Mutating a minibinder against an archaeal tyrosine recombinase

The target is a tyrosine-type recombinase/integrase from Archaea, or possibly one domain of it: MKLFFSDVLKDPFDLKKIPLKKKEKNLPRVMSKEKIKLILNLCFNLKHRLVVKLLYSSGLRLQELVDLKREDIDFDRSLINVRKGKGKKDRVTLFSDSLKNDLLKYYSTNEFKTKYLFEGRKGKYSKKSVQEILKKLGKNIGIKVTPHMIRHSFATHLLEAGTDIRYIQKLLGHSD

The starting design is a 70-residue minibinder: MSPKEMLKEFKKLQKQEKKNAREALKQVAKMRGMSPKEAKKMIKEKMKQHKKFQEQELKDFKKFLKKMEQ

Computed backbone of the complex, before any changes:
């Protein structure tokens, strides 16, 4: 395994600023790419940074994130196998080199006691813990941040970059 | 890549992360309209916390490297 951390800082989703469409007041709030980057740079805790990256760049739902097991991550193919939840079909999503390097760093600096990628005191990480992380990060930048909003922002940013909507739906699991 | 080279690259990444964290904190201070005195105090306190995270990460990474050499 090579650790060329200088390449880790390049994000394949480095989307250039594109013209924004006018938004209706009743539409879901979308975080700018600048706000996402700001939140990521304020995540001093590697686990918290991975939580945000998985929600944003891999489009995981909150339940899928807390249920994610280390065996679901295929580093050779840069894939995440998202297991079926609530009667949904399994799907595959991709992850960036930036996420891959943070995952490798996490594996090399964390002592795992379960099969779950994210662990709390008594097993897998709770959904409440993730929500509190985001709430705290959002306070620093003056907005309310939720797992859904980050995931929605990812989908919106991909669409604005010209990504095929069928591909976006496949990454997010169709039901969105 | 040798363990020494891996450690050097790990520290290089930490240096960049520290720079990014400081710039993010400066942006937060500006967004909140903090006085220069308030901003300096907040950034100093938060960078002290950041340093603690990085020191622990480095310690854990060194343990990982020793296990690889076995």
């Amino acid at each position: 395994m090579k650790l060329f951390f200088s390449d880790v800082l390049k994000d394949p989703f480095d989307l250039k600023k594109i013209p924004l469409k006018k938004k209706e007041k009743n539409l879901p709030r979308v975080m700018s790419k600048e706000k996402i980057k700001l939140i990521l740079n304020l995540c001093f805790n590697l686990k918290h940074r991975l939580v945000v990256k998985l929600l944003y760049s891999s489009g995981l739902r909150l339940q899928e994130l807390v249920d994610l097991k280390r065996e679901d991550i295929d580093f050779d193919r840069s894939l995440i196998n998202v297991r079926k939840g609530k009667g949904k079909k399994d799907r595959v999503t991709l992850f960036s080199d930036s996420l891959k390097n943070d995952l490798l760093k996490y594996y090399s600096t964390n002592e795992f006691k379960t099969k779950y990628l994210f662990e709390g005191r008594k097993g897998k990480y709770s959904k409440k813990s993730v929500q509190e992380i985001l709430k705290k990060l959002g306070k620093n930048i003056g907005i309310k941040v939720t797992p859904h909003m980050i995931r929605h922002s990812f989908a919106t940013h991909l669409l604005e970059a010209g990504t095929d909507i069928r591909y976006i739906q496949k990454l997010l699991g169709h039901s969105d | 890549m040798s363990p020494k080279e891996m450690l050097k690259e790990f520290k290089k990444l930490q240096k960049q992360e520290k720079k990014n964290a400081r710039e993010a904190l400066k942006q937060v201070a500006k967004m909140r309209g903090m006085s220069p005195k308030e901003a300096k105090k907040m950034i100093k306190e938060k960078m002290k916390q950041h340093k603690k995270f990085q020191e622990q990460e480095l310690k854990d990474f060194k343990k990982f490297l020793k296990k690889m050499e076995q």

All structures and binding effects here are computed from modelled interfaces, not measured.

What happens on changing the binder's glutamine 49 to glutamate and aspartate 60 to threonine? Both sit in its second helix, where Gln49 has no lasting target contact and Asp60 rests on target Thr109.

Prediction: The calculation favors the pair, and this design becomes the parent for the next step. Glu49 reaches target Phe44 and Thr60 stays on Thr109, while binder Arg32 loosens from target Asn140. The added packing around Phe44 may help, though neither mutation is tested alone.

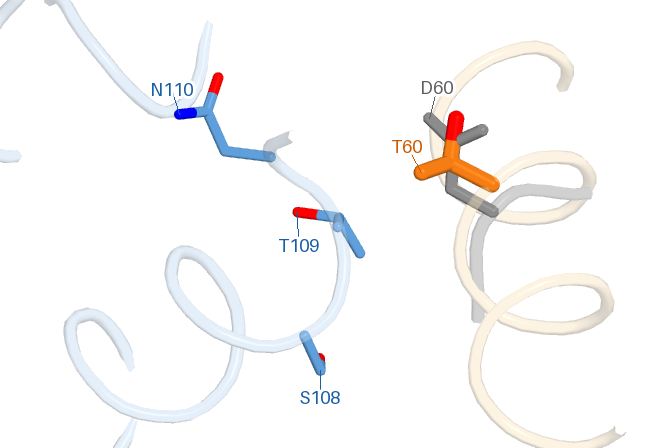
Aspartate 60 to threonine beside target Ser108, Thr109 and Asn110, with the old side chain gray, the new one orange and target residues blue. Each close-up shows one of several predicted models, with close polar atoms joined by dashes; the text follows the consensus of the predictions, so the two can differ.

What about glutamate 17, leucine 25 and lysine 46, each to tyrosine? In the first helix, Glu17 forms salt bridges with target Arg49 and Lys105, close to the like-charged Asp102, and Leu25 touches target Leu42 and Phe44. Lys46 meets Phe44 from the second helix.

Prediction: This is expected to be a much weaker binder, and it cannot be placed reliably on the target. Lost salt bridges or crowding by the rings could be responsible.

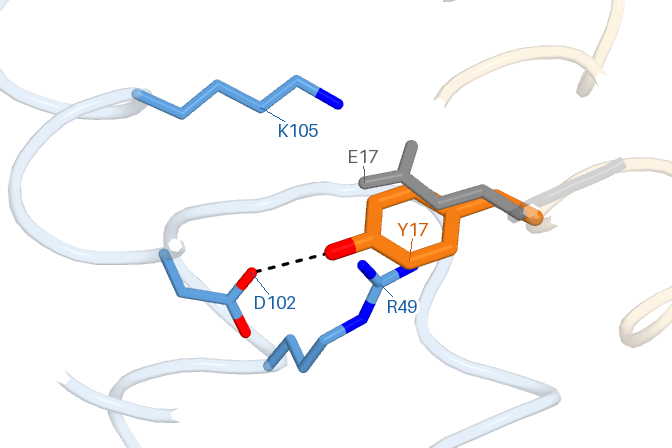
Glutamate 17 to tyrosine, with target Arg49, Asp102 and Lys105.

How does the parent respond to arginine 32 to asparagine with glutamate 49 to asparagine? Arg32, in the first helix, grazes target Lys139 and Asn140, and Glu49 lies against target Phe44.

Prediction: The calculation strongly disfavors this step. Neither asparagine keeps a target contact, and binder Lys46 also leaves Phe44. The shorter side chains probably cannot span the gap.

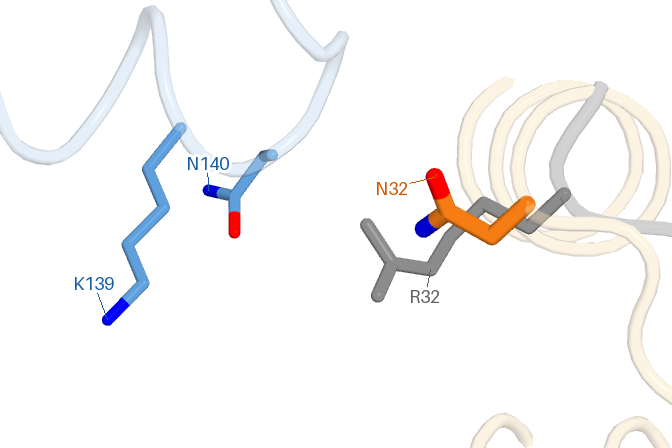
Arginine 32 to asparagine, with target Lys139 and Asn140.

What comes of glutamine 27 to tryptophan and phenylalanine 53 to valine? Gln27, in the first helix, touches target Leu38, while Phe53, in the second, covers target Phe44 and Asn45.

Prediction: A far weaker binder is expected. Trp27 reaches target Leu15, Ile18, Leu20, Lys35, Leu38 and Ile141, and the first helix picks up target Phe13. But Val53 only brushes Phe44, which binder Lys46 and Glu49 both leave. The new contacts apparently cannot make up for uncovering that ring.

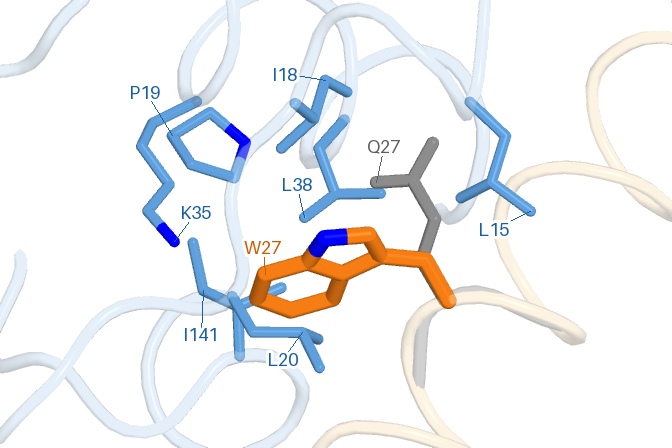
Glutamine 27 to tryptophan near target Leu15, Ile18, Leu20 and Leu38, with the old binder laid onto the new pose.

And phenylalanine 53 to tryptophan with phenylalanine 61 to methionine? Along the second helix, Phe53 meets target Phe44 and Asn45, and Phe61 meets target Ser108 and Thr109.

Prediction: The pair is heavily disfavored by the calculation. Trp53 keeps both partners, but Met61 hardly reaches its own. Binder Val28 loses target Leu42, and binder Lys46 loses Phe44, so the larger ring may disturb the fit.

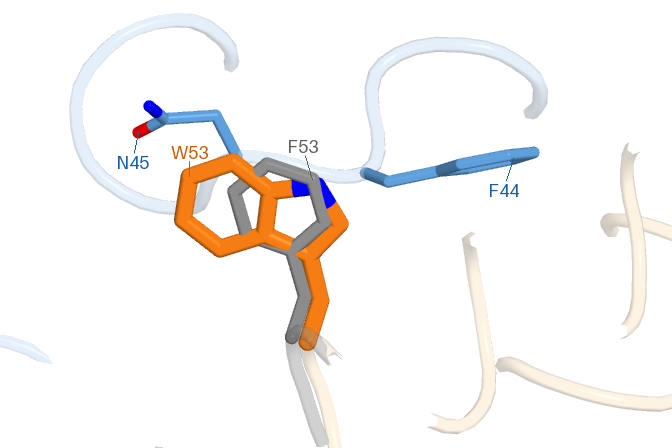
Phenylalanine 53 to tryptophan, with target Phe44 and Asn45.

What if the mutations are leucine 25 to glutamate and phenylalanine 64 to leucine? Leu25 lies against target Leu42 and Phe44, and Phe64, late in the second helix, against target Ser108.

Prediction: Binding is expected to be much weaker. Glu25 retains Leu42 and Leu64 retains Ser108, but binder positions 21, 25 and 46 all lose Phe44. A carboxylate probably suits this hydrophobic patch poorly, though the smaller residue at 64 may contribute.

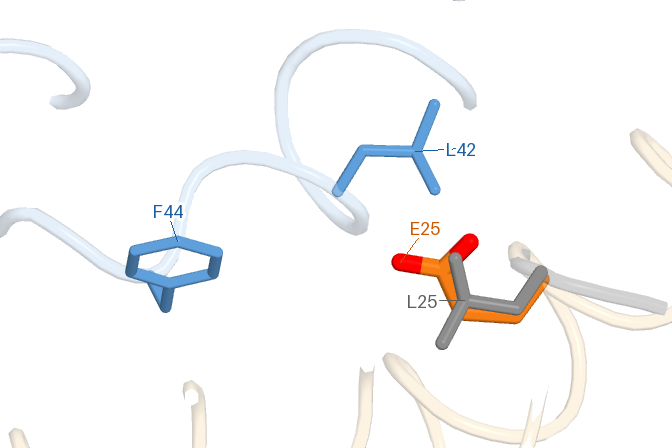
Leucine 25 to glutamate, with target Leu42 and Phe44.

How do alanine 24 to arginine and threonine 60 to histidine fare? Ala24, in the first helix, sits against target Asn41 and Leu42, and Thr60 against target Thr109.

Prediction: The calculation disfavors them by a wide margin and yields no dependable bound arrangement. Both mutations add bulk, perhaps where the proteins approach too closely to allow it.

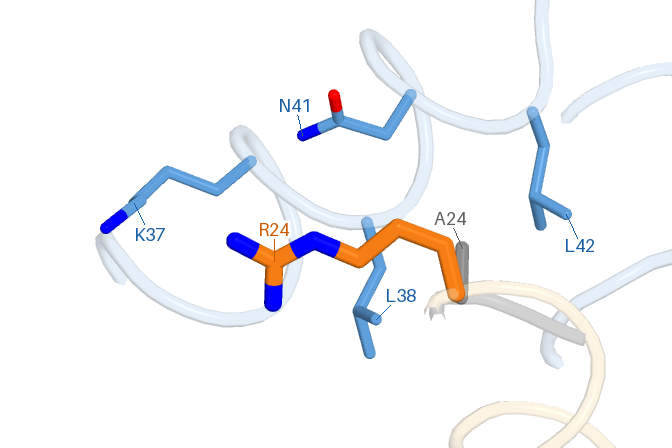
Alanine 24 to arginine, with target Lys37, Leu38, Asn41 and Leu42.

What follows from phenylalanine 53 to lysine, glutamate 57 to arginine and phenylalanine 61 to isoleucine, all in the second helix? Phe53 touches target Phe44 and Asn45, Glu57 pairs with target Lys105, and Phe61 touches target Ser108 and Thr109.

Prediction: The variant is expected to bind far more weakly, and its placement is uncertain. Plausibly, removing the rings costs packing while Arg57 repels the target's Lys105.

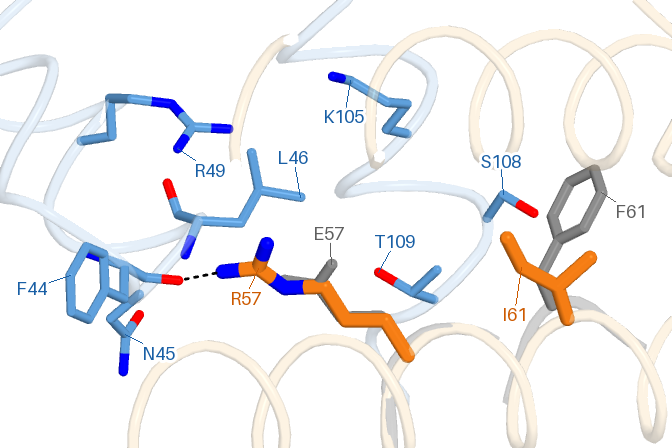
Glutamate 57 to arginine and phenylalanine 61 to isoleucine, with target Leu46, Arg49, Lys105, Ser108 and Thr109.

What about lysine 46 to methionine with phenylalanine 53 to threonine? Both original residues contact target Phe44, and Phe53 also meets target Asn45.

Prediction: This step is disfavored by the calculation. The binder shifts, and its Arg32 finds target Ile18. Met46 holds Phe44, but Thr53 only skims it and binder Glu49 lets go, again suggesting that a small residue at 53 covers too little.

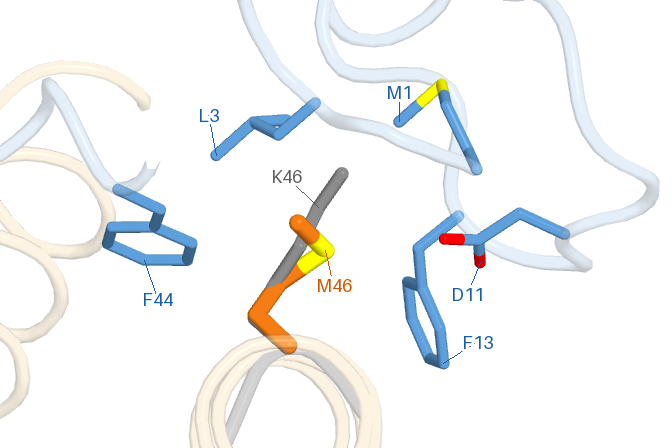
Lysine 46 to methionine with target Met1, Leu3, Asp11, Phe13 and Phe44, the old binder laid onto the new pose.

What is the effect of glutamate 17 to methionine and phenylalanine 53 to leucine? Glu17 bridges target Arg49 and Lys105, and Phe53 rests on target Phe44 and Asn45.

Prediction: A much weaker binder is expected, even though binder Val28 gains target Asn140. Met17 lies against Arg49 and Leu53 keeps only Phe44. Hydrophobic contact seems a poor substitute for the salt bridges, although the missing ring may also matter.

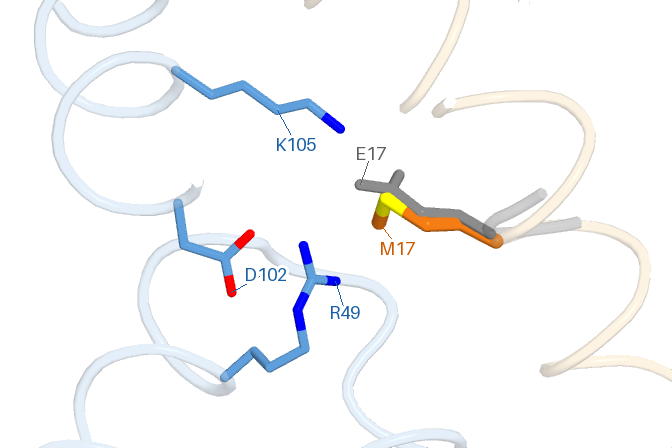
Glutamate 17 to methionine, with target Arg49, Asp102 and Lys105.

Starting from those same contacts, what do glutamate 17 to asparagine and phenylalanine 53 to tryptophan do?

Prediction: The calculation sharply disfavors them. Short, neutral Asn17 scarcely reaches target Arg49 and Lys105. Trp53 keeps target Phe44 and Asn45, but binder Val28 and Lys46 lose their packing, as in the earlier Trp53 variant. Both lost charge and excess bulk may be at work.

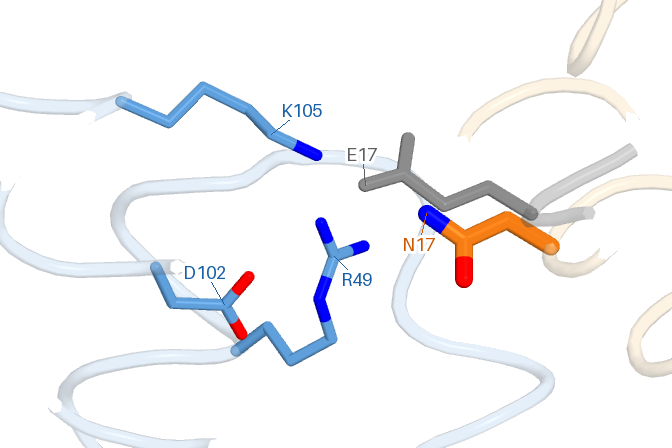
Glutamate 17 to asparagine, with target Arg49, Asp102 and Lys105.

How about phenylalanine 10 to tyrosine and phenylalanine 53 to valine? Phe10, early in the first helix, lies on target Lys105 and Thr109, and Phe53 on target Phe44 and Asn45.

Prediction: Weaker binding is expected. The binder moves, leaving Tyr10 with only Lys105 and Val53 with only Phe44. Its Arg32 gains a hydrogen bond to the backbone of target Asn140, but its Lys46 loses Phe44 and its Glu57 loses the salt bridge. Either phenylalanine may help to seat the helices.

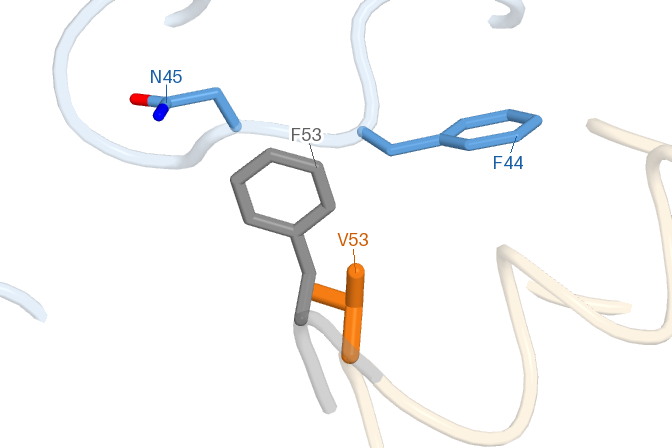
Phenylalanine 53 to valine, with target Phe44 and Asn45.

What happens with glutamate 49 to glycine and phenylalanine 64 to valine? Glu49 touches target Phe44, and Phe64 touches target Ser108.

Prediction: This pair is strongly disfavored by the calculation. Gly49 holds no contact and Val64 only grazes Ser108. Besides the lost packing, both residues are poorer helix formers and may unsettle the second helix.

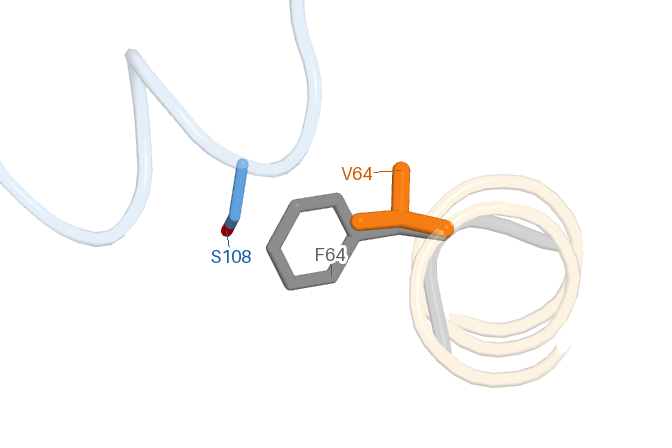
Phenylalanine 64 to valine beside target Ser108, with the old binder laid onto the new pose.

What comes of leucine 25 to valine and phenylalanine 61 to histidine? Leu25 meets target Leu42 and Phe44, and Phe61 meets target Ser108 and Thr109.

Prediction: This is expected to be a stronger binder, and it becomes the parent. Val25 touches its partners only lightly, while His61 forms a hydrogen bond to Ser108. A polar ring plausibly suits this hydroxyl-bearing surface, but the effects of the two mutations cannot be separated.

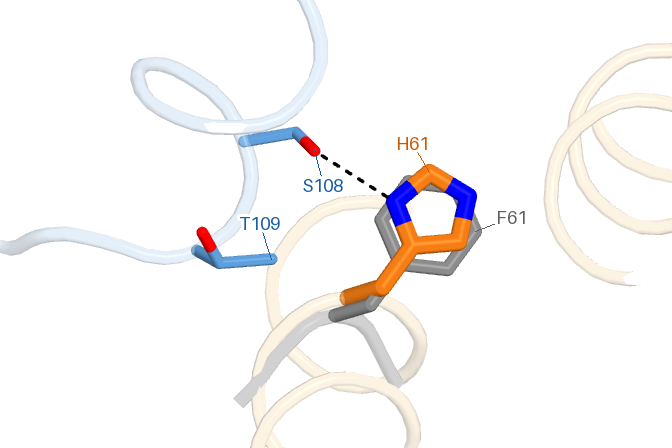
Phenylalanine 61 to histidine, with target Ser108 and Thr109.

How does this parent take glutamate 17 to valine, phenylalanine 53 to tyrosine and phenylalanine 64 to leucine? Glu17 pairs with target Arg49 and Lys105, Phe53 covers target Phe44 and Asn45, and Phe64 rests on target Ser108.

Prediction: The calculation heavily disfavors the combination, and no trustworthy complex emerges. Removing Glu17 is a reasonable suspect, as every variant without it fares badly, but there are no contacts to confirm this.

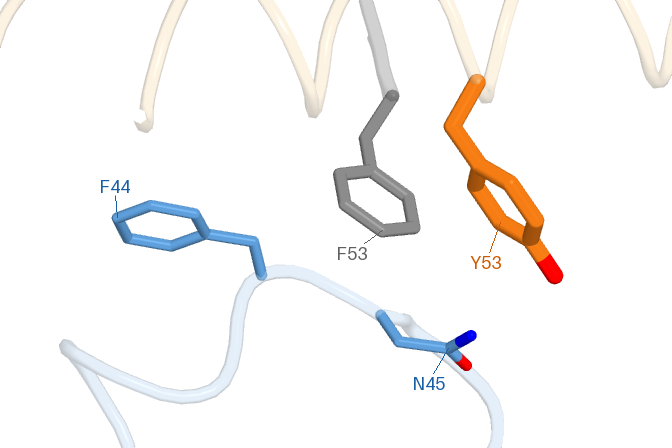
Phenylalanine 53 to tyrosine near target Phe44 and Asn45, with the variant laid onto the parent's pose.

What about leucine 13 to aspartate, phenylalanine 53 to tyrosine and threonine 60 to alanine? Leu13, in the first helix, touches target Asn101, Phe53 touches target Phe44 and Asn45, and Thr60 touches target Thr109.

Prediction: The calculation favors this step, and all three mutations pass into the parent. Asp13 hydrogen bonds to Asn101, while Tyr53 and Ala60 preserve the old contacts. Binder Lys63 and Lys67 gain salt bridges to target Glu111, although binder Glu57 loses its bridge to target Lys105. The new polar pairings may explain the gain. Tyrosine evidently can fit at 53, which points to the other mutations as the trouble in the previous step.

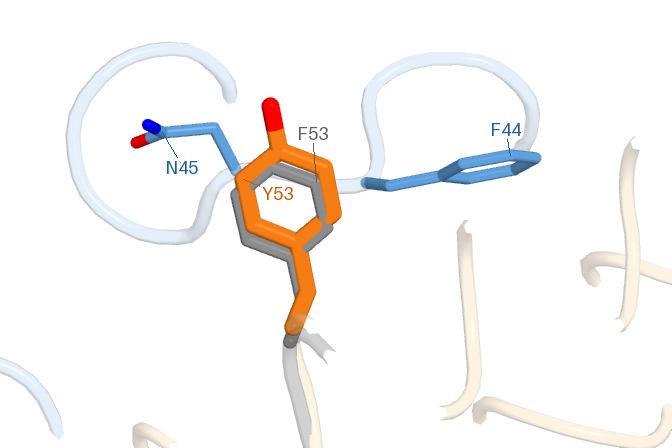
Phenylalanine 53 to tyrosine, with target Phe44 and Asn45.

What follows from aspartate 13 to histidine, valine 28 to phenylalanine and methionine 31 to valine? Along the first helix, Asp13 bonds to target Asn101, Val28 meets target Leu42, and Met31 meets target Ile141.

Prediction: A far weaker binder is expected. His13 merely brushes target Asn101 and Lys105, Phe28 adds target Asn140, and Val31 trades Ile141 for target Leu20. Binder Glu57 regains its salt bridge as binder Lys67 loses its own. The missing hydrogen bond and rearranged packing are both possible causes.

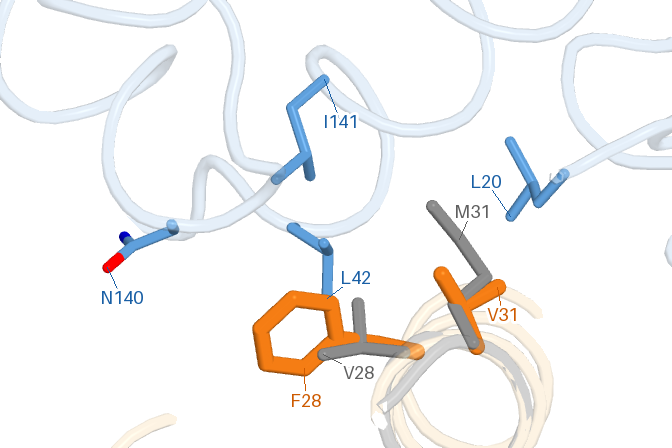
Valine 28 to phenylalanine and methionine 31 to valine near target Leu20, Leu42, Asn140 and Ile141, with the old binder laid onto the new pose.

The best design overall carries Asp13, Val25, Glu49, Tyr53, Ala60 and His61. It is expected to be a much stronger binder than the starting design, and its interface is modelled with confidence.

Its sequence is: MSPKEMLKEFKKDQKQEKKNAREAVKQVAKMRGMSPKEAKKMIKEKMKEHKKYQEQELKAHKKFLKKMEQ

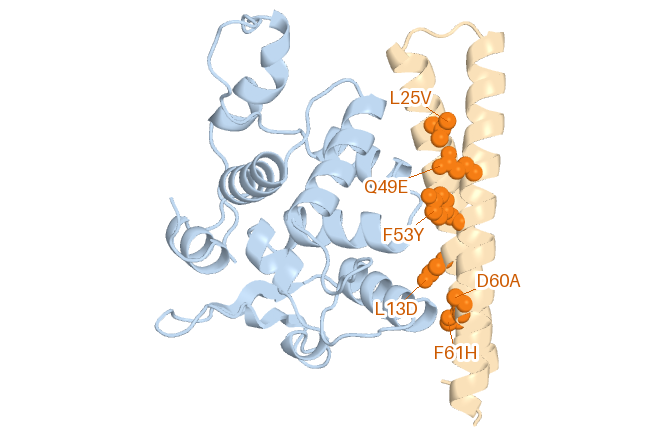
The whole final complex, with the target pale blue, the binder pale orange and the side chains that differ from the start as orange spheres.

So what does this target want from a binder? Because the mutations always come in groups, the preference at each position is an inference. The predictions favor surrounding target Phe44 with binder Ala21, Lys46, Glu49, His50 and a phenylalanine or tyrosine at 53. Nearby, they favor compact hydrophobic residues at binder positions 24, 25 and 28 around target Leu42, with Gln27 on target Leu38 and Met31 on target Ile141.

On the polar side, they favor a glutamate at 17 between target Arg49 and Lys105, and hydrogen-bonding side chains at 13 and 61 for target Asn101 and Ser108. Binder Phe10, Phe64 and a small residue at 60 cover target Lys105, Ser108 and Thr109, while binder Lys63 and Lys67 pair with target Glu111.

The predictions go against designs that remove the charge at binder position 17, shorten 49 or 64, put tryptophan or a nonaromatic residue at 53, place an acid at 25, or add bulk at 24, 25, 28 or 60. Extra contacts elsewhere are not favored when they come at the expense of covering target Phe44.